Researcher: How does this antibody Fv sit on its target, the UPF0102 protein Nmul_A0195 from Nitrosospira multiformis?

Starting design: VH: QVQLQQSGPRLVRPSQTLSLTCAISGDSISSRGYMWSWIRQSPSRGLEWLGRTYYISGWGNKYAVSVESRITVNPDTSRNQFTLQLNSVTPEDTALYYCARARETELGEYYPDYWGQGTLVTVSS VL: QSALTQPASVSGSPGQSITISCTGTSSMVRGLNAVHWYQQHPDKAPKVLLYEDSKRPSGVSSRFSGSKSGNTASLTISGLQAEDQADYHCQSLLGLTGPVFGGGTKLTVL

Target: MTLRLKGNQAERYAEAFLAGHRLVLVQRNYRCRFGEIDLIMRDGETLVFVEVRMRTNRNFGDAGSSITLSKQRKVVRAARHYLLSLRTEPCCRFDAVLLSGNEGRDIEWIRNAFDVNYS

In silico complex, binder last:
């Protein structure tokens, strides 16, 4: 039996998964004129911007289901806009959660999925 | 057109507070898409961004880590100006201080597009 | 010591083309953070020369152009003129919102 996840369900599933790893939800579905962010989480004092993706095919060298540079730019621009709304800018990173299958049981959590250095 | 006029003392003793003011004409400090910044220049460190104030759904600020324990940047909307206060100065704070307007790009970044005339501040006993 | 590295000086003769480099991490240059360029004549405030890697503000000559390759942004000045003698600064972001300037490059026109 296979159950396909819809976009909103996938995001809630990813949220629950990350919460199980001690990340705390800050905000869902942040939107601004530059783009949107699926989940904003906190890992201790670090702010984590999360891109949630559903993989459609795990058998054709699709191991990376890579987030395109264009999508990465939109997420980074939206995160930058979000950070400007804060009184102080915390350390931050960009993670991806890749879900596969109709049940979403195959979860790949990629920490620092974008090549953005933040010393 | 926008003009930034700086004022403040040019000589400050060590351990005292450096205070500078930047008056804005031709624009509002609350205008969307701008940030109001302090930048200094010295022979040893070149251009060094210190901090900014900005209005996005309320007043915000951000400071460079190197000075964040000593710096305050305050807007004054009634006078259309903003200030720099840098506490506990040492001779290493001797520099040419600029205020600047930073303009938002299409990418959501900010770059200084108008600069004040500069104020050389010497920290010496 | 700046996160953005520029040569301390470059020189050229009138009519030549010269290039000033600005090298940082891939996140500062490659495509996630833009690079902006400033020209500073002696005893004057910096003036924006290019923003968003290669865009020219109104009033900036088309002799000034910008590009990026790998971790390096480049400012190119074609048809070098005596008035181009100045300091040139690049600027990008450290992290997502923290402005950082390169160390500056003194251009001498011989």
């Amino acid at each position: 039996m296979t159950l396909r996840l819809k976009g909103n369900q996938a995001e809630r599933y990813a949220e629950a998964f990350l919460a199980g790893h001690r990340l705390v939800l800050v905000q869902r579905n942040y939107r601004c004129r530059f783009g949107e962010i699926d989940l904003i989480m906190r890992d201790g004092e670090t702010l984590v911007f999360v891109e949630v993706r559903m993989r459609t095919n795990r058998n054709f060298g699709d191991a990376g289901s890579s987030i395109t540079l264009s999508k990465q730019r939109k997420v980074v621009r939206a995160a930058r806009h979000y950070l400007l709304s804060l009184r102080t800018e915390p350390c931050c990173r960009f993670d991806a959660v890749l879900l596969s299958g109709n049940e979403g049981r195959d979860i790949e959590w990629i920490r620092n999925a974008f090549d953005v250095n933040y010393s | 057109q926008v003009q930034l006029q700086q004022s403040g003392p040019r000589l400050v003793r060590p351990s005292q507070t450096l205070s500078l003011t930047c008056a804005i004409s031709g624009d509002s400090i609350s205008s969307r898409g701008y940030m109001w910044s302090w930048i200094r220049q010295s022979p040893s460190r070149g251009l060094e961004w210190l901090g900014r104030t900005y209005y996005i759904s309320g007043w915000g600020n951000k400071y460079a880590v190197s000075v964040e324990s000593r710096i305050t940047v305050n807007p004054d909307t009634s006078r259309n100006q903003f200030t720099l206060q840098l506490n506990s100065v040492t001779p290493e704070d001797t520099a040419l201080y600029y205020c600047a307007r930073a303009r938002e790009t299409e990418l959501g970044e900010y770059y200084p597009d108008y600069w004040g005339q500069g104020t050389l501040v010497t920290v010496s006993s | 010591q700046s996160a953005l590295t520029q040569p301390a000086s470059v020189s050229g003769s009138p009519g030549q083309s010269i290039t000033i480099s600005c090298t940082g991490t891939s996140s500062m240059v490659r495509g996630l953070n833009a690079v902006h360029w400033y020209q500073q004549h002696p005893d004057k405030a910096p003036k924006v020369l290019l923003y968003e890697d290669s865009k020219r503000p109104s009033g900036v000559s088309s002799r000034f152009s910008g590009s990026k390759s790998g971790n390096t942004a480049s400012l190119t000045i074609s048809g070098l003129q005596a008035e181009d003698q100045a300091d040139y600064h690049c600027q990008s972001l450290l992290g997502l919102t923290g402005p950082v300037f390169g160390g500056g490059t003194k251009l001498t026109v011989l």

Modeller: All structures and binding effects here are computed predictions, not laboratory measurements. Numbering is sequential along each chain; binder residues carry VH or VL, and the rest are the target's.

The Fv sits against an arginine-rich helix. Arg80 forms a salt bridge with VH Glu109 and hydrogen bonds with VL Asn33 and the backbones of VH Leu107 and VL Leu96. VL Leu96 also rests against Leu83, Cys92 and Phe94, while VH Met35, Tyr54 and Ile56 cover the target's Leu84. This design is the baseline until a trial improves on it.

Researcher: What does VH E104K, in CDR-H3, do to affinity?

Modeller: It is predicted to lower it. The glutamate forms a salt bridge with Arg33, which lysine would plausibly repel, though the variant has no reliable pose to confirm that.

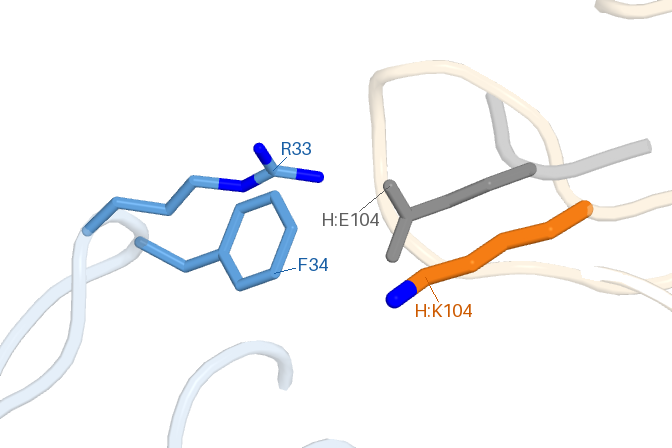
VH E104K beside Arg33 and Phe34, with the old side chain gray, the new one orange and target residues blue. Each close-up shows one of several predicted models, with close polar atoms joined by dashes; some don't hold up in repeat predictions, and the text doesn't count them.

Researcher: Is VH E109R, in the same loop, expected to enhance or reduce affinity?

Modeller: It is expected to reduce it sharply. The variant cannot be placed confidently, but turning Arg80's acidic partner into another arginine probably replaces attraction with repulsion.

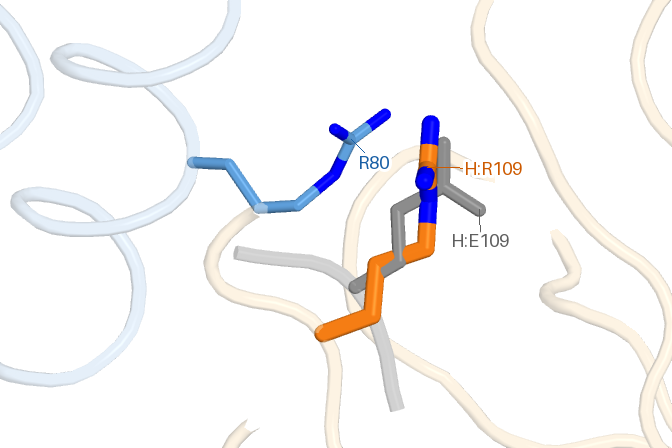
VH E109R beside Arg80.

Researcher: Is the binder worse than the baseline after VH E109F?

Modeller: Yes, it is predicted to bind worse. Phenylalanine cannot form the salt bridge with Arg80, and the pose is too uncertain to say how the ring fits.

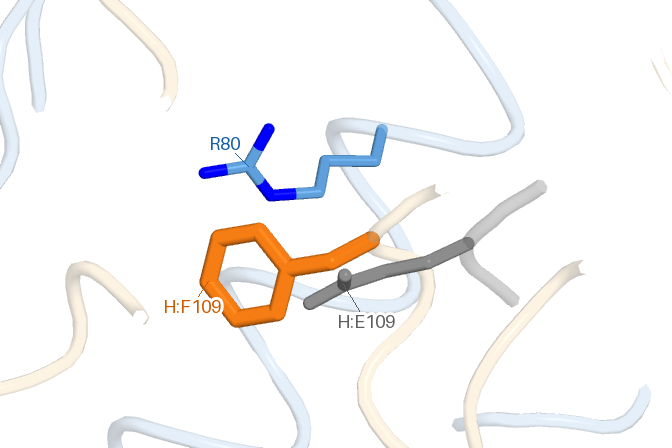
VH E109F beside Arg80.

Researcher: Summarise the binding consequence of VL L96V, in CDR-L3.

Modeller: Essentially unaltered predicted binding. Valine loses Cys92 but keeps Leu83, Phe94 and the backbone bond to Arg80, which it now also packs against. That apparently suffices, although some hydrogen bonds elsewhere disappear.

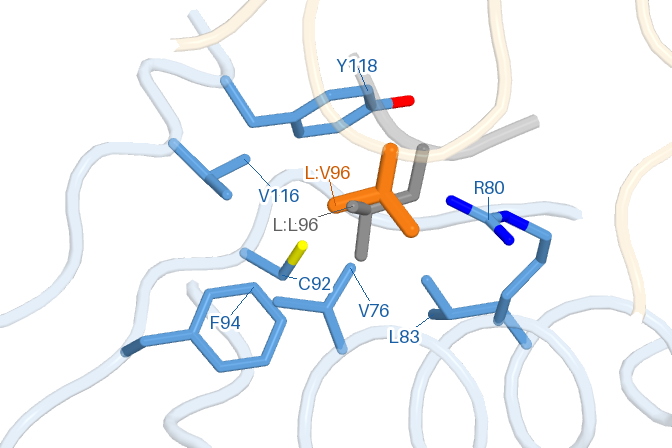
VL L96V among Arg80, Leu83, Cys92 and Phe94.

Researcher: What does VH N61D, in CDR-H2, do to affinity?

Modeller: It raises predicted affinity and joins the baseline. Both residues only graze Arg87, though aspartate may attract it at a distance. Neighbouring VH Lys62 trades its Glu89 salt bridge for a bond to Leu83's backbone, and the backbones of VL Leu96 and VL Thr97 gain bonds to Glu89, so the benefit may be indirect.

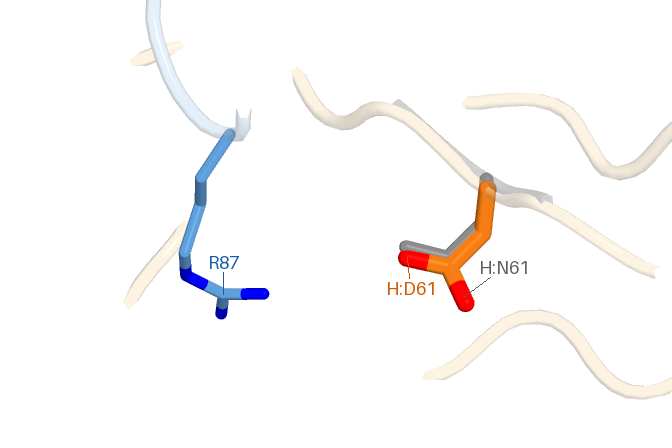
VH N61D near Arg87, with the old binder laid onto the new pose.

Researcher: Should VL L32D, in CDR-L1, enhance or reduce affinity?

Modeller: A large reduction is expected. In the baseline, leucine lies against Phe94 and Asp115, its backbone bonding to Arg80. The variant's pose is unreliable, but aspartate would presumably sacrifice hydrophobic packing and put like charges together.

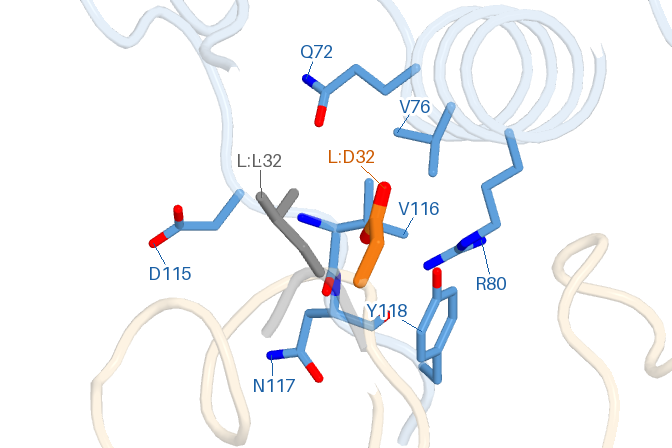
VL L32D laid onto the earlier design's pose, near Val76, Arg80 and Asp115.

Researcher: Is the binder worse after VL G98T, in CDR-L3?

Modeller: No, it is predicted to bind better, and the edit is kept. Glycine hardly reaches Glu89, whereas threonine hydrogen-bonds to it through both backbone and side chain, which may explain the gain. VH Glu104 also switches its salt bridge from Arg33 to Arg77.

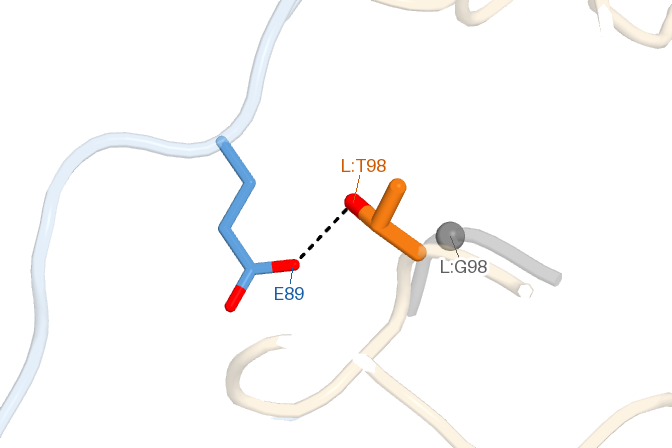
VL G98T beside Glu89.

Researcher: Summarise the consequence of VH E109I.

Modeller: Predicted binding is about the same, so the baseline stays. Isoleucine loses the salt bridge yet still packs against Arg80. The charge therefore seems dispensable here if the replacement fits well.

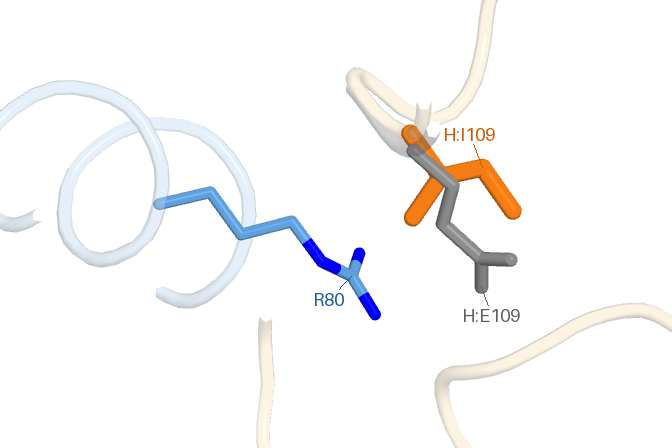
VH E109I beside Arg80.

Researcher: What does VL N33Y, in CDR-L1, do to affinity?

Modeller: Nothing meaningful; predicted affinity holds steady. Asparagine's hydrogen bond to Arg80 gives way to tyrosine packing against Val116 and Asn117, perhaps an even trade.

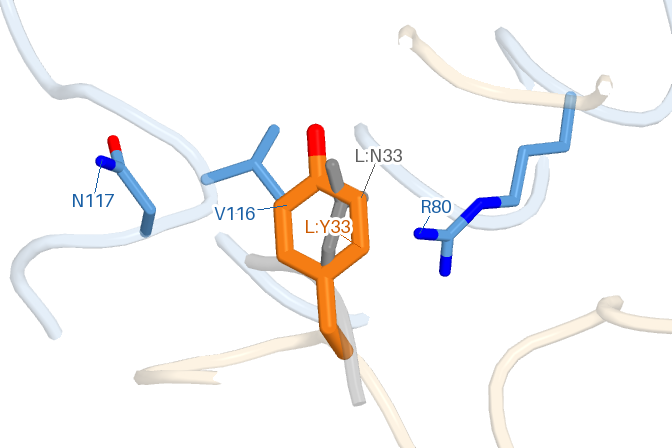
VL N33Y with Arg80, Val116 and Asn117.

Researcher: Is VL M28D, also in CDR-L1, expected to be enhancing or reducing?

Modeller: Expected to be enhancing, and it enters the baseline. Methionine has no consistent contact and aspartate merely brushes Cys92, which explains little. However, VH Thr105 and VH Leu107 gain contacts with Tyr118, suggesting a better fit elsewhere.

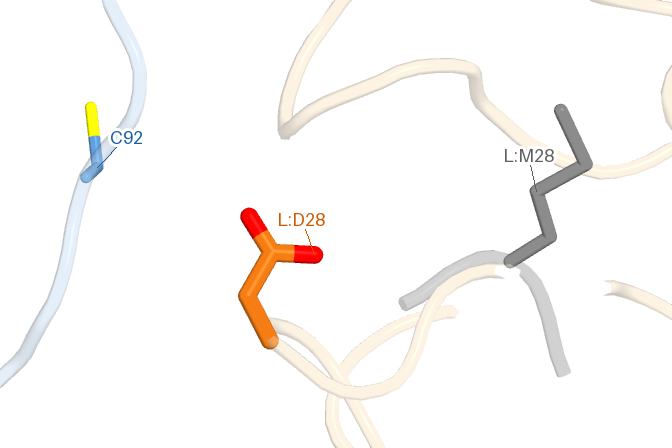
VL M28D near Cys92, with the old binder laid onto the new pose.

Researcher: Is the binder worse than this baseline after VL T98E?

Modeller: No, it is modelled to bind about the same. Threonine now only skims Glu89, as does glutamate, which may be why the like charge is tolerated. VH Glu106 gains a salt bridge with Arg73, without net benefit.

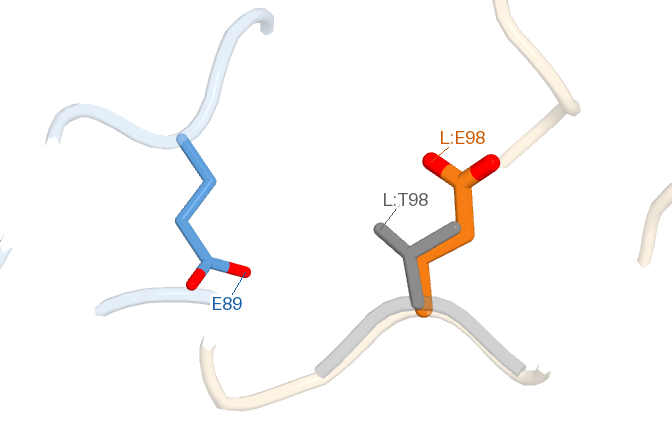
VL T98E beside Glu89.

Researcher: Summarise the consequence of VH R32A, in CDR-H1.

Modeller: Unaltered binding is predicted. Alanine removes a positive charge close to Arg33 and leaves only a glancing contact, so that apparent repulsion probably costs little.

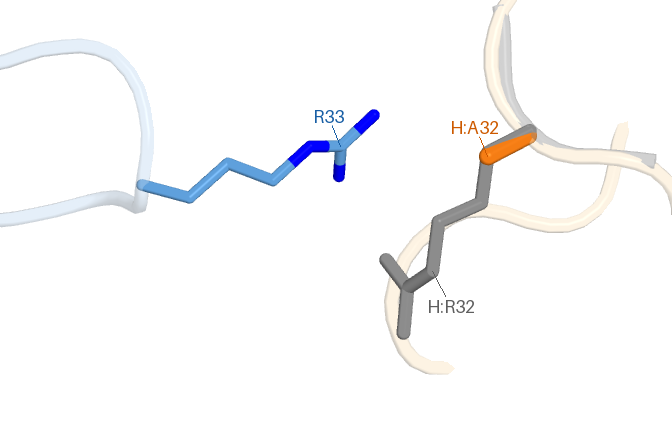
VH R32A beside Arg33.

Researcher: What does VL G95K, in CDR-L3, do to affinity?

Modeller: Computed affinity hardly moves. Glycine scarcely meets Glu89, while lysine bonds to its backbone and lies along Glu89, Pro90 and Cys91. The cost of restraining and desolvating a long, charged side chain may cancel those gains.

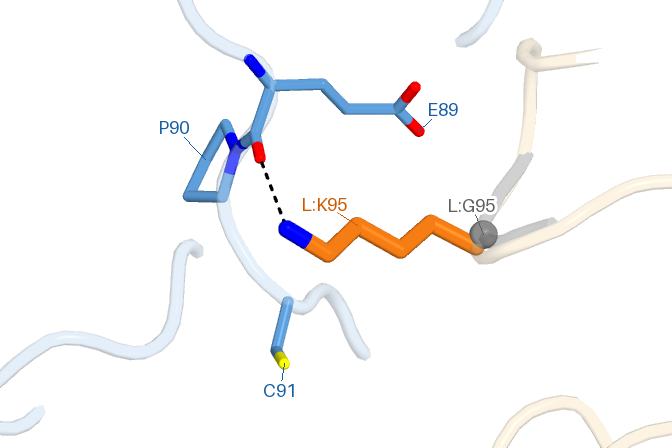
VL G95K along Glu89, Pro90 and Cys91.

Researcher: On the current baseline, should VH E109F enhance or reduce affinity?

Modeller: Again, a reduction is expected. Phenylalanine keeps glutamate's packing against Arg80 and Tyr118, but loses the salt bridge to the former and the hydrogen bond to the latter. Since isoleucine is tolerated on an earlier baseline, the ring's shape may matter alongside the lost bonds.

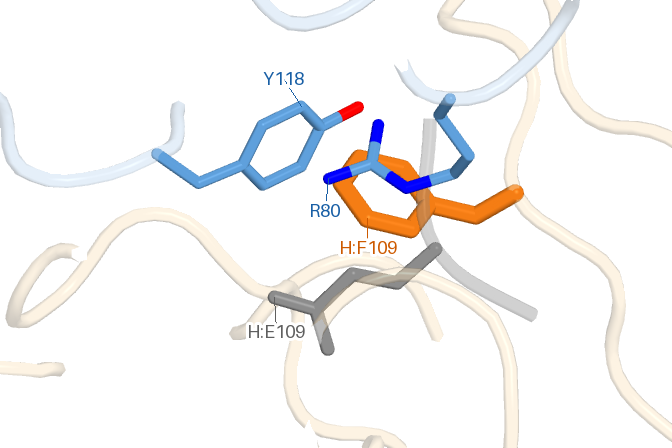
VH E109F with Arg80 and Tyr118.

Researcher: Is the binder worse after VL A34I, in CDR-L1?

Modeller: Yes, it is predicted to bind far worse. Alanine nestles against Tyr118, whereas isoleucine holds no stable contact. VH Thr105 loses its Tyr118 bond and VH Glu104 its Arg77 bridge, while other CDR-L1 residues gain contacts. The extra bulk seems to shift the interface.

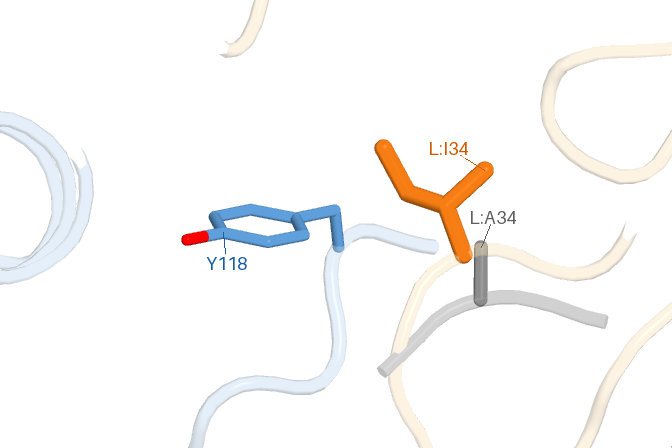
VL A34I beside Tyr118.

Researcher: Summarise the consequence of VL T97F, in CDR-L3.

Modeller: Greatly reduced predicted binding. Phenylalanine keeps the packing and backbone bond with Glu89, but loses threonine's side-chain bond to it and the Leu83 contact. A small, hydroxyl-bearing residue seems to suit this spot between acidic and hydrophobic neighbours.

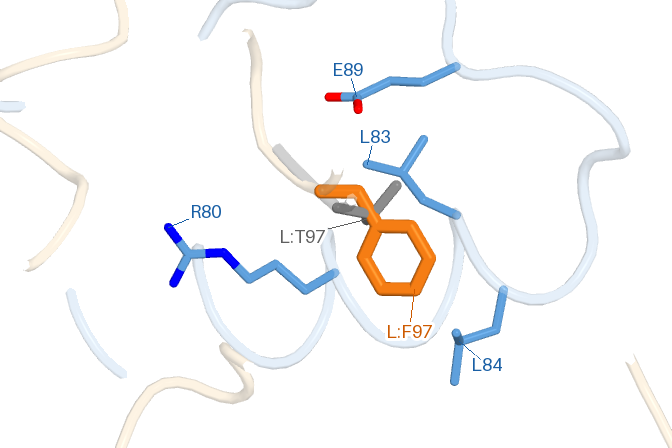
VL T97F among Arg80, Leu83, Leu84 and Glu89.

Researcher: What does VL L96I do to affinity?

Modeller: It lowers predicted affinity steeply. Isoleucine retains Leu83, Phe94 and the backbone bond to Arg80, but loses packing against Arg80 and Cys92 and the backbone bond to Glu89. Valine, also branched near the backbone, is tolerated in the starting design, so branching alone cannot explain this. Isoleucine's particular shape or the changed surroundings may be responsible.

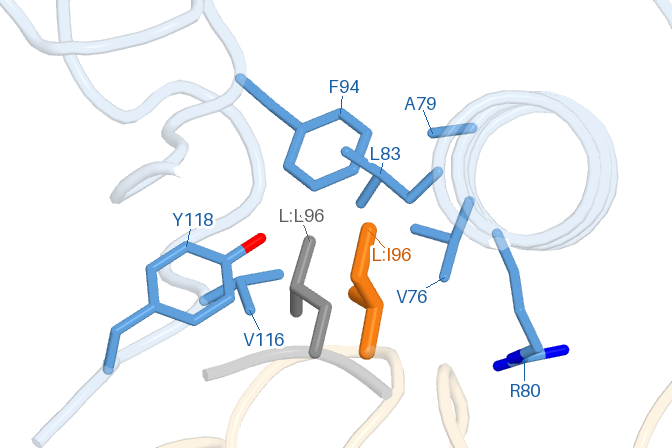
VL L96I among Val76, Arg80, Leu83 and Phe94.

Researcher: Which design ranks best overall?

Modeller: VH N61D + VL G98T + VL M28D, which is predicted to bind far better than the start and has a confidently modelled interface.

Final design: VH: QVQLQQSGPRLVRPSQTLSLTCAISGDSISSRGYMWSWIRQSPSRGLEWLGRTYYISGWGDKYAVSVESRITVNPDTSRNQFTLQLNSVTPEDTALYYCARARETELGEYYPDYWGQGTLVTVSS VL: QSALTQPASVSGSPGQSITISCTGTSSDVRGLNAVHWYQQHPDKAPKVLLYEDSKRPSGVSSRFSGSKSGNTASLTISGLQAEDQADYHCQSLLGLTTPVFGGGTKLTVL

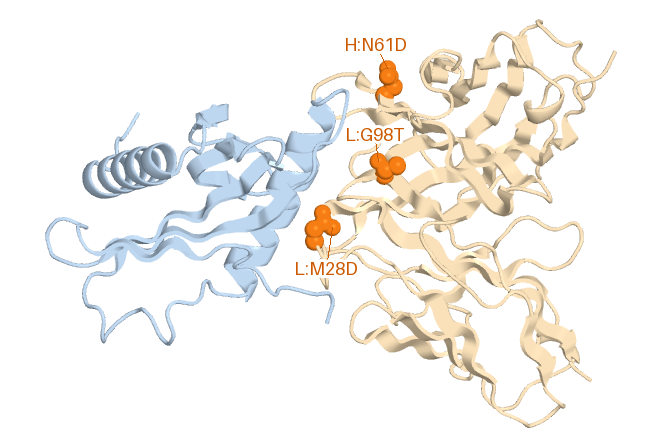
The final complex, with the target pale blue, the binder pale orange and side chains that differ from the start as orange spheres.

Researcher: What does this target want from a binder?

Modeller: The predictions favor hydrogen-bond partners around Arg80 and closely fitting hydrophobic side chains beside it. VL Leu96 covers Leu83, Cys92 and Phe94; VL Leu32 covers Val76, Phe94 and Val116; and VH Met35 and VH Tyr54 meet Leu84. They also favor the hydroxyl of VL Thr97 for Glu89, a small VL Ala34 against Tyr118, and glutamates at VH 104 and VH 109 facing arginines, though the latter position can tolerate isoleucine. At the edges, aspartates at VH 61 and VL 28 and threonine at VL 98 help, perhaps indirectly, with glutamate serving about as well at VL 98.

They disfavor positive charge at VH 104 or VH 109, phenylalanine at VH 109 or VL 97, aspartate at VL 32, and isoleucine at VL 34 or VL 96. Extra contacts at the rim do not by themselves guarantee better predicted binding.